# Designing a minibinder for a gamma-butyrobetaine hydroxylase-like domain

The target is a bacterial gamma-butyrobetaine hydroxylase-like N-terminal domain-containing protein.

Target sequence: MSEPHVDPLRIEPTEDRERLQIEWKDGVVSEYVPRYLRLLCPCAGCVDEMSGVRTLIPESVDANIYPTAIHYIGQYALQFVWSDGHSTGLYTFEYLREIWDAEPGSL

Starting minibinder: GWHIYKPIEFDKKELRIILKYAEEAFEKAENKKEIREAFFEILDVAKKIFKSPEKAEIFRDLAVQEFRKGGRDKFLDFIRALLQ

The structures and effects described here are a computational model's predictions, unverified by experiment.

## The binder's strand and the target's Glu49 loop

Step 1. Could p.Tyr5Lys with p.Phe40Tyr boost the binder's affinity for the target?

Result: No, predicted binding stays level. The binder's Lys5 keeps tyrosine's contacts with target Ala69 and His71 and its backbone hydrogen bond to Ile70. The new hydroxyl of binder Tyr40 bonds to target Glu49, but binder Arg36 loses target Met50. The starting design remains the parent, meaning the best design so far, on which each step builds.

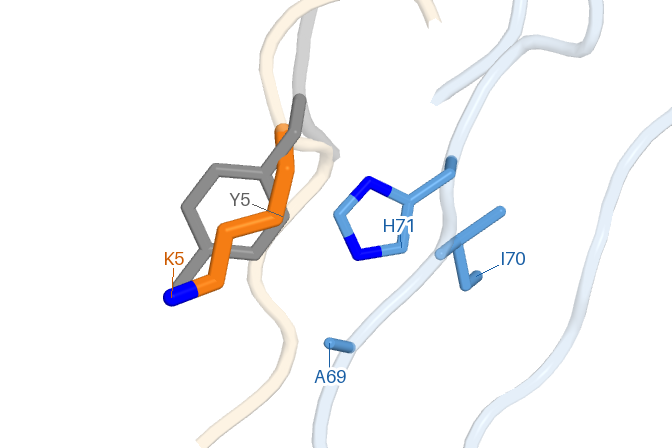
The p.Tyr5Lys site, with the old side chain gray, the new one orange, and target Ala69, Ile70 and His71 blue. In every panel, a dashed line is a polar contact in that particular model; the text counts only contacts that most of the models share.

Step 2. Would passing over p.Phe40Tyr with p.Asp61Glu mean missing a better binder?

Result: Yes, the pair is predicted to bind better, and both replacements enter the parent. Binder Tyr40 again bonds to target Glu49. Where binder Asp61 only grazes target Thr88 and Leu90, the longer glutamate rests against Cys43 and Leu90 and hydrogen-bonds to the Ala44 backbone. That extra reach plausibly helps, although neither replacement is tested alone.

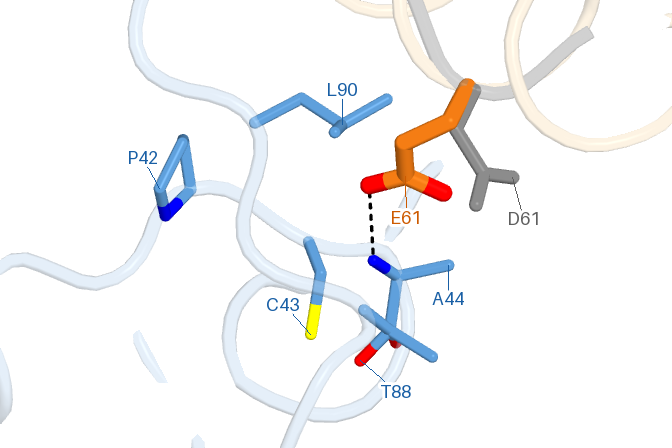
The p.Asp61Glu site beside target Cys43, Ala44, Thr88 and Leu90.

Step 3. Does p.Ile4Phe with p.Val64Leu improve binding?

Result: No, the modelled effect is roughly neutral. Binder Phe4 keeps isoleucine's contacts with target Ile11, Ile70 and Tyr72 and adds Glu12, Pro13 and Leu20. Binder Leu64 lies against target Glu49 as valine does, but binder Arg60 loses its salt bridge there. Gain and loss may cancel, and the parent stands.

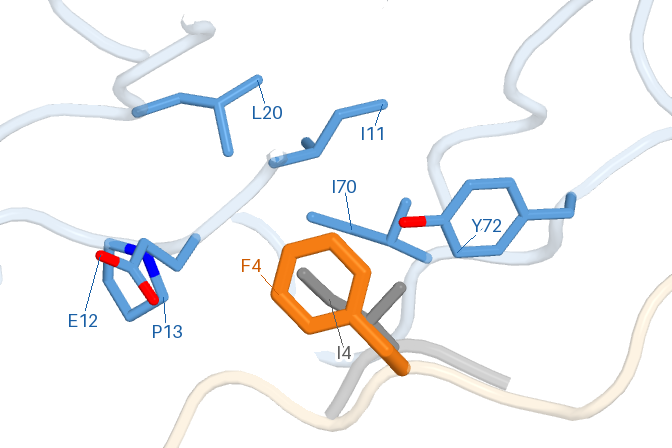
The p.Ile4Phe site among target Ile11, Glu12, Pro13, Leu20, Ile70 and Tyr72.

Step 4. Could p.Trp2Pro strengthen binding?

Result: No, binding is expected to stay about the same, so the parent keeps Trp2. Its broad ring covers target Pro13, Arg19, Leu20, Pro34 and Pro67, whereas proline lies along Pro67 to Ile70. Binder Ile4 loses target Ile11 and Ile70, but a new backbone bond from binder His3 to target Thr68 may compensate.

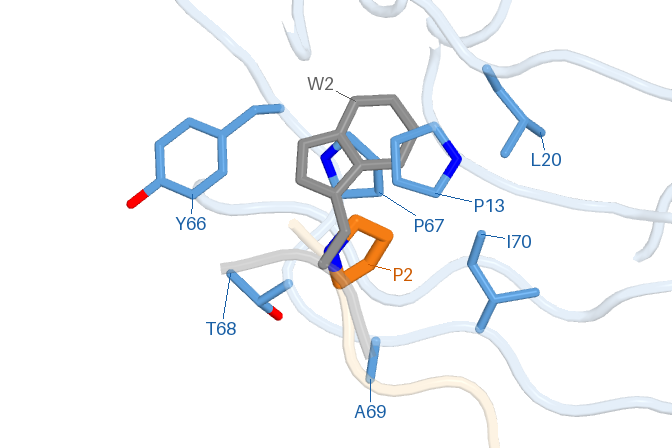
The p.Trp2Pro site with target Pro13, Leu20 and Tyr66 through Ile70.

## The binder's third helix and its strand

Step 5. Would leaving out p.Glu66Phe mean missing a better binder?

Result: No, drop it; predicted binding falls sharply. Binder Glu66 sits against target Tyr76 and hydrogen-bonds to it, despite the nearby negative charge of target Glu94. Phenylalanine removes that repulsion but cannot make the bond. The variant cannot be placed reliably on the target, so the cause remains uncertain.

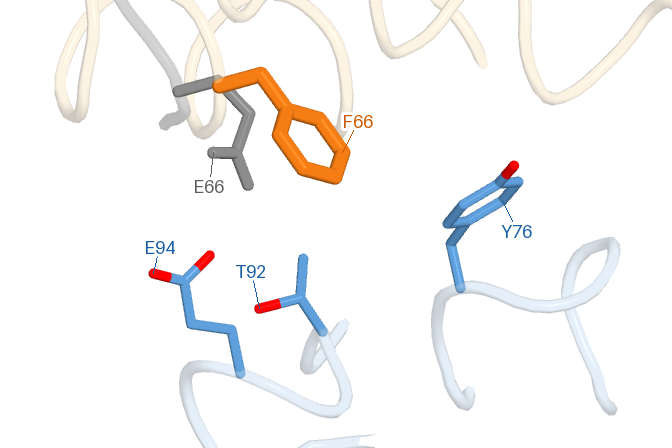
The p.Glu66Phe site near target Tyr76, Thr92 and Glu94.

Step 6. Does p.Tyr5Phe with p.Glu61Gln improve binding?

Result: No, modelled binding worsens, and the pair is discarded. Binder Phe5 preserves tyrosine's contacts. Binder Gln61 still touches target Leu90 but loses Cys43 and the bond to the Ala44 backbone. A charged carboxylate may suit that backbone better than a neutral amide, though the hydroxyl lost at position 5 could also matter.

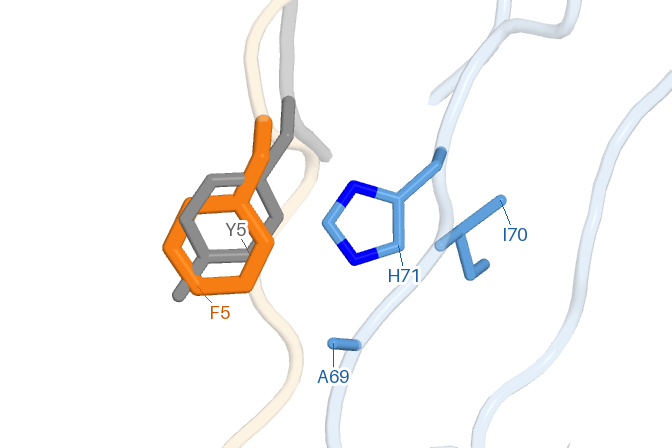
The p.Tyr5Phe site alongside target Ala69, Ile70 and His71.

Step 7. Could p.Arg36Ser with p.Gln65Ala raise affinity?

Result: No, predicted binding is far weaker, so the parent stays. Binder Ser36 gives up arginine's contact with target Met50. Binder Ala65 loses glutamine's contact with target Pro42 and its bond to the Leu90 backbone, while binder Glu61 slips off target Cys43. Both new side chains seem too short, but their effects cannot be separated.

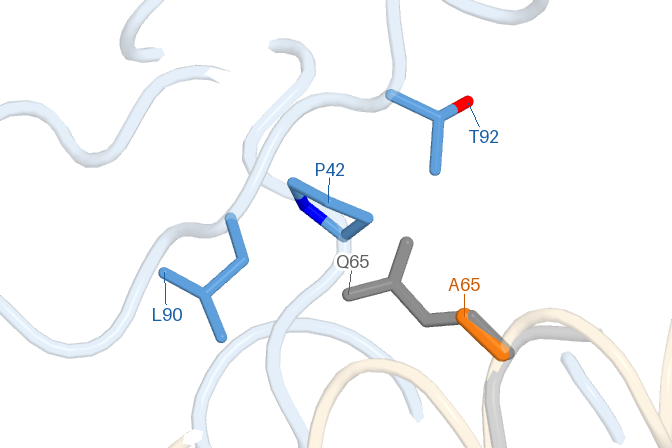
The p.Gln65Ala site facing target Pro42, Leu90 and Thr92.

Step 8. Would skipping p.Arg60Pro mean overlooking a better binder?

Result: No, skip it; computed binding declines steeply. Binder Arg60 forms a salt bridge with target Glu49, while proline makes no lasting contact. Since step 3 loses this bridge without an overall penalty, proline probably does further harm: it lacks the backbone amide hydrogen that helps hold a helix together.

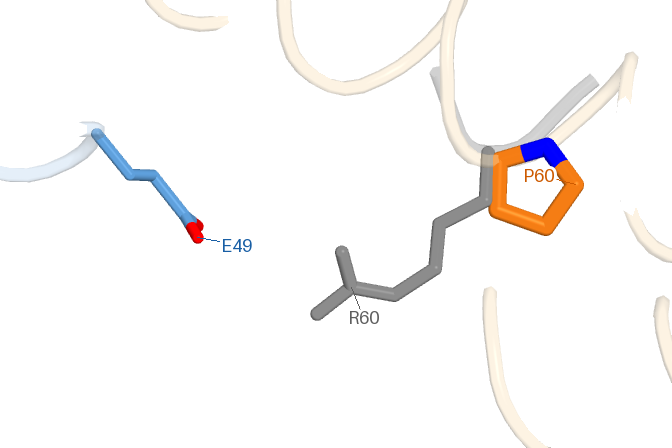
The p.Arg60Pro site opposite target Glu49.

Step 9. Does p.Gln65Phe improve binding?

Result: Yes, predicted binding improves, and Phe65 joins the parent. The binder trades glutamine's hydrogen bond to the target Leu90 backbone for a ring that keeps Pro42 and also meets Thr92 and Tyr95. This patch appears to reward broad aromatic packing more than the polar bond.

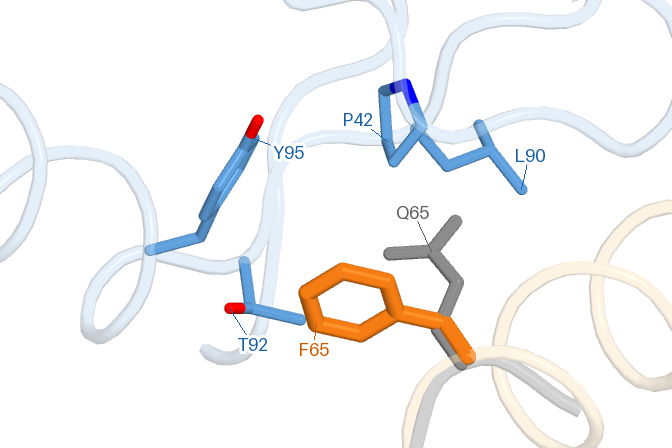
The p.Gln65Phe site among target Pro42, Leu90, Thr92 and Tyr95.

## Around target Tyr76

Step 10. Could p.Tyr5Gln with p.Phe78Glu tighten binding?

Result: No, binding is predicted to weaken, and neither is kept. Binder Gln5 retains tyrosine's contacts and adds packing against target Ile70. Binder Glu78 still touches target Tyr76, which binder Leu62 now meets too. These contacts do not explain the decline, though a charged group may be a poorer partner for Tyr76 than a ring.

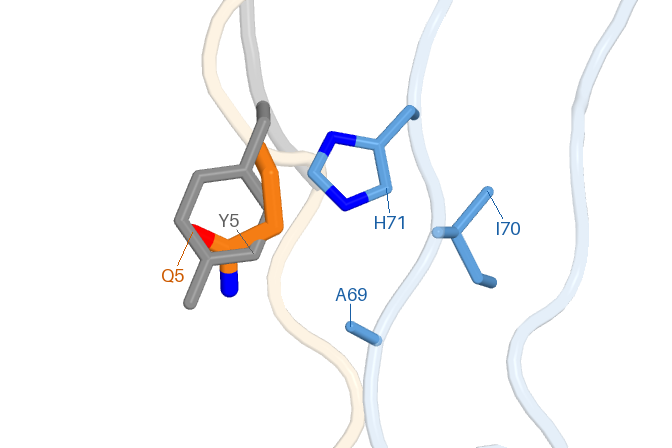
The p.Tyr5Gln site beside target Ala69, Ile70 and His71.

Step 11. Would setting aside p.Leu82Val mean missing a better binder?

Result: No, it is predicted to bind about the same, and the parent keeps Leu82. Either side chain reaches target Tyr76 from the binder's fourth helix, suggesting that a smaller hydrophobic group suffices here.

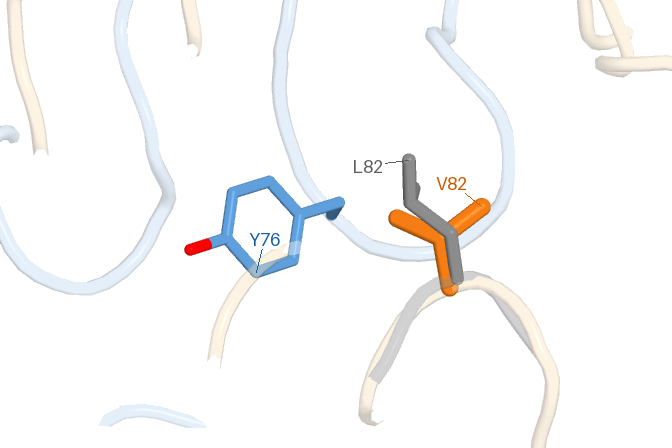
The p.Leu82Val site next to target Tyr76.

Step 12. Does p.Phe78Val improve binding?

Result: No, it makes modelled binding far worse, so Phe78 stays. Binder Val78 still touches target Tyr76, and binder Leu62 gains that contact, but binder Leu82 loses it. Binder Phe10 also leaves target Ile73. The ring at position 78 may brace the surrounding interface in a way that small, branched valine cannot.

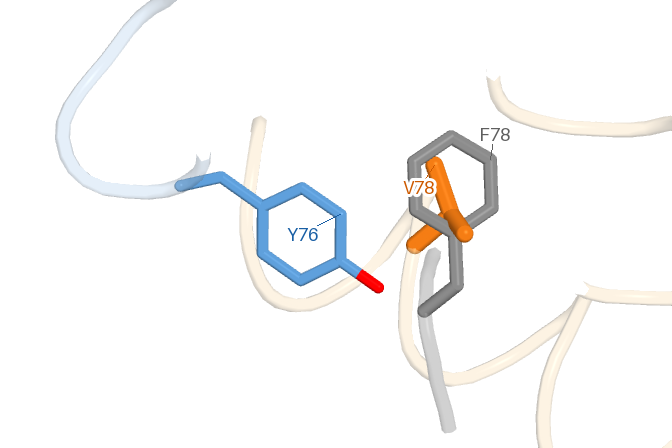
The p.Phe78Val site next to target Tyr76.

## The binder's loop and helical face

Step 13. Could p.Glu9Tyr with p.Tyr40Gln boost affinity?

Result: No, expected affinity stays level, leaving the parent unchanged. Binder Tyr9 settles against target Gly74, which glutamate only brushes. Binder Gln40 loses tyrosine's bond to target Glu49 and its packing against Glu49 and Met50. Either the changes offset each other or neither matters much.

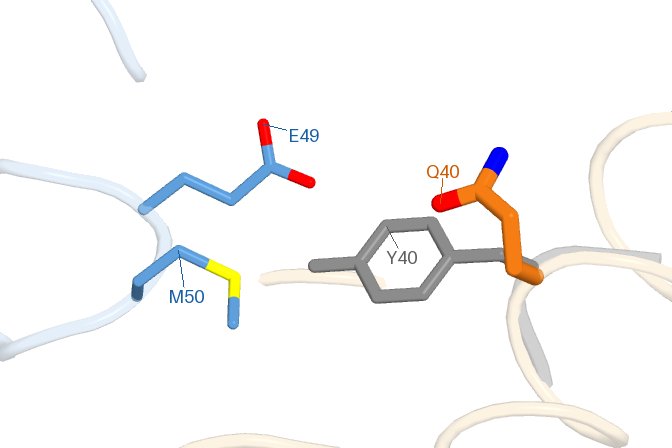
The p.Tyr40Gln site near target Glu49 and Met50.

Step 14. Would omitting p.Phe10Leu with p.Phe65Met mean losing a better binder?

Result: No, omit them; predicted binding drops substantially. Binder Leu10 loses phenylalanine's contact with target Ile73. Binder Met65 holds on to target Pro42 but not Thr92 or Tyr95. Both replacements are hydrophobic, so ring size and shape probably matter at one or both positions.

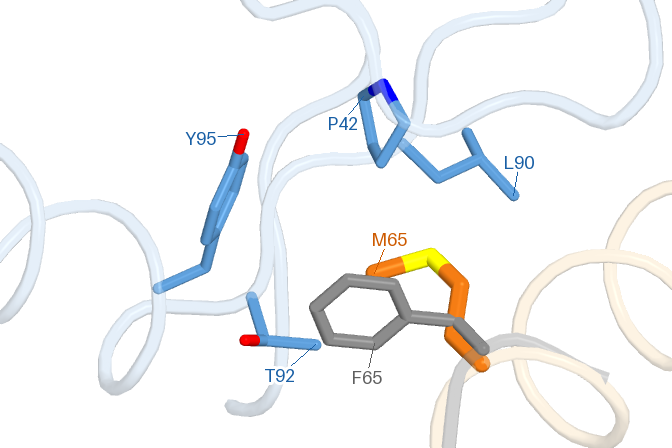
The p.Phe65Met site with target Pro42, Leu90, Thr92 and Tyr95.

Step 15. Does p.Phe65Arg with p.Ala81Phe improve binding?

Result: No, computed binding is much worse, and the parent stands. Binder Arg65 touches target Pro42 and bonds to the Leu90 backbone but loses Thr92 and Tyr95. Binder Phe81 extends beyond target Tyr76 to Met1 and Gln75. Meanwhile, binder Leu82 loses target Tyr76, and binder Tyr40 loses target Glu49. The missing ring at 65, crowding at 81, or both could be responsible.

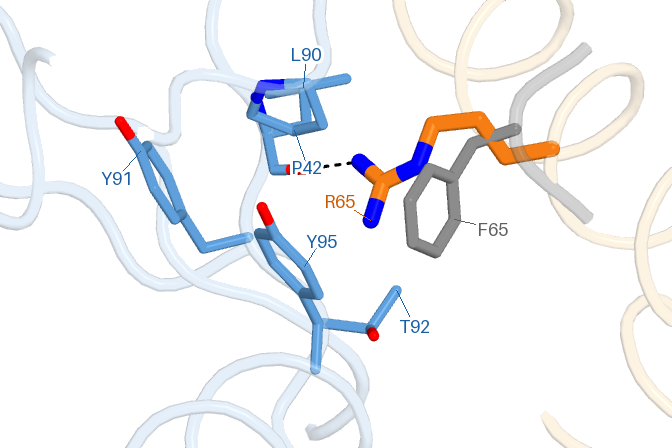
The p.Phe65Arg site with target Pro42, Leu90, Tyr91, Thr92 and Tyr95.

## The binder's N-terminal segment

Step 16. Could p.Trp2Tyr with p.His3Ile strengthen binding?

Result: No, predicted binding holds steady, and neither is adopted. The smaller ring of binder Tyr2 keeps target Pro13, Leu20, Pro67 and Ile70 while releasing Arg19 and Pro34. Binder Ile3 preserves histidine's bond to target Ile70, presumably because that bond uses only backbone atoms.

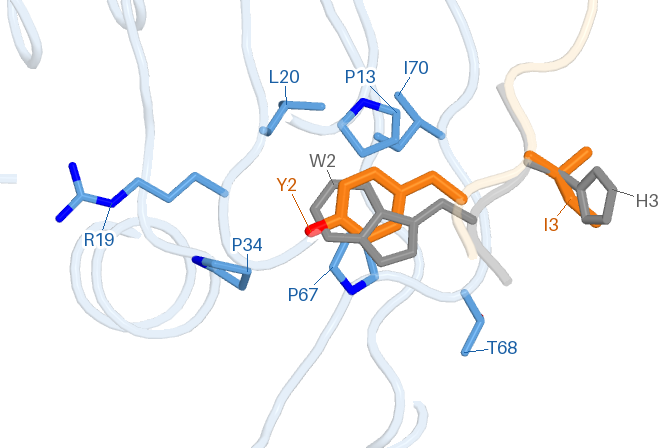
The p.Trp2Tyr and p.His3Ile sites with target Pro13, Arg19, Leu20, Pro34, Pro67 and Ile70.

Step 17. Would passing over p.Lys6Arg with p.Pro7Ala mean missing a better binder?

Result: No, modelled binding is about the same, so the parent is retained. Where lysine only skims target Tyr72, binder Arg6 makes a backbone bond to it and leans on His71. Binder Ala7 largely loses proline's packing against target Tyr72 and Gly74, and binder Ile4 and Tyr5 lose target Ile11 and His71, respectively. The exchange appears even.

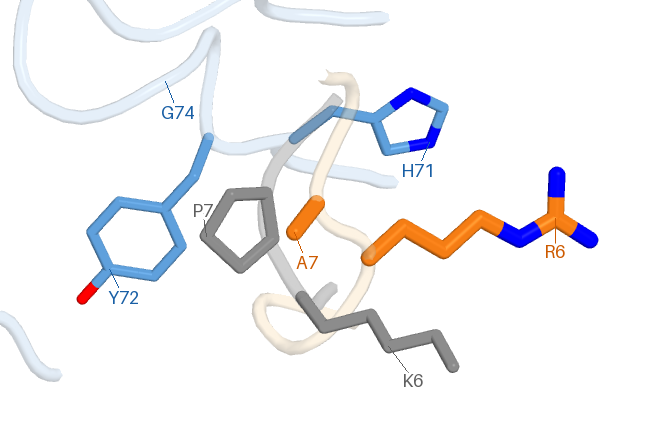
The p.Lys6Arg and p.Pro7Ala sites beside target His71, Tyr72 and Gly74.

Step 18. Does p.His3Asp with p.Lys6Pro improve binding?

Result: Yes, predicted binding improves, and both are carried forward. Binder Asp3 keeps the backbone bond to target Ile70 and also pairs with Thr68. Binder Pro6, like lysine, hardly meets target Tyr72. Binder Trp2 gains contact with target Arg17 and backbone bonds to Pro67 and Thr68, although binder Ile4 loses target Ile11. Longer backbone pairing, perhaps helped by a stiffer loop, may explain the gain, but neither replacement can be credited alone.

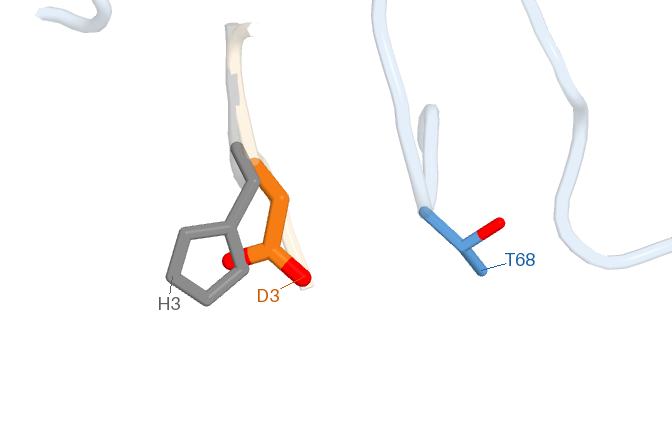
The p.His3Asp site beside target Thr68.

## The whole interface

The best design comes from step 18 and is predicted to bind far better than the start. It carries p.His3Asp, p.Lys6Pro, p.Phe40Tyr, p.Asp61Glu and p.Gln65Phe.

Final sequence: GWDIYPPIEFDKKELRIILKYAEEAFEKAENKKEIREAFYEILDVAKKIFKSPEKAEIFRELAVFEFRKGGRDKFLDFIRALLQ

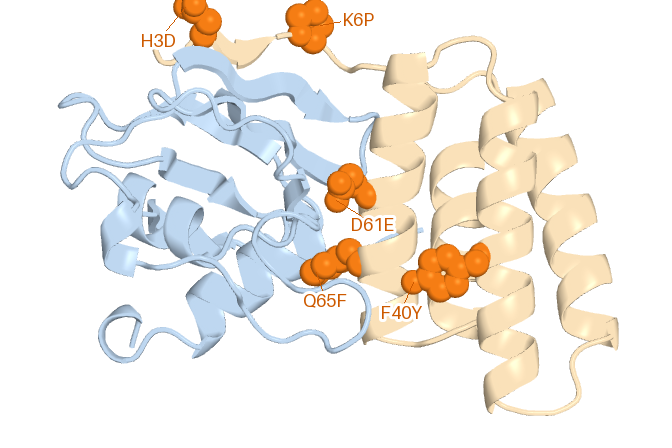
The final complex, with the target pale blue, the binder pale orange, and side chains that differ from the start as orange spheres.

What does this target want from a binder? The predictions favor an N-terminal segment whose backbone pairs along target Pro67 to Gly74. Binder positions 2 to 7 tolerate varied side chains, with Asp3 and Pro6 favored together.

The helices appear more demanding. The predictions favor aromatic rings at binder position 65, against target Pro42, Thr92 and Tyr95, and at binder position 78, against target Tyr76. They also favor binder Glu61 reaching the target Ala44 backbone, binder Glu66 bonding to target Tyr76, and positively charged binder Arg60 facing target Glu49. Support for Glu61, as for binder Phe10 and Arg36, comes only from paired replacements. Binder Lys69 and Lys74 form salt bridges with the target's acidic Glu94 and Glu98 patch, but their importance is untested.

The predictions argue against proline at binder position 60, phenylalanine at 66, and giving up the rings at 65 or 78. Extra contact alone, as with binder Phe4, Tyr9 or Phe81 in their respective pairs, does not ensure better predicted binding.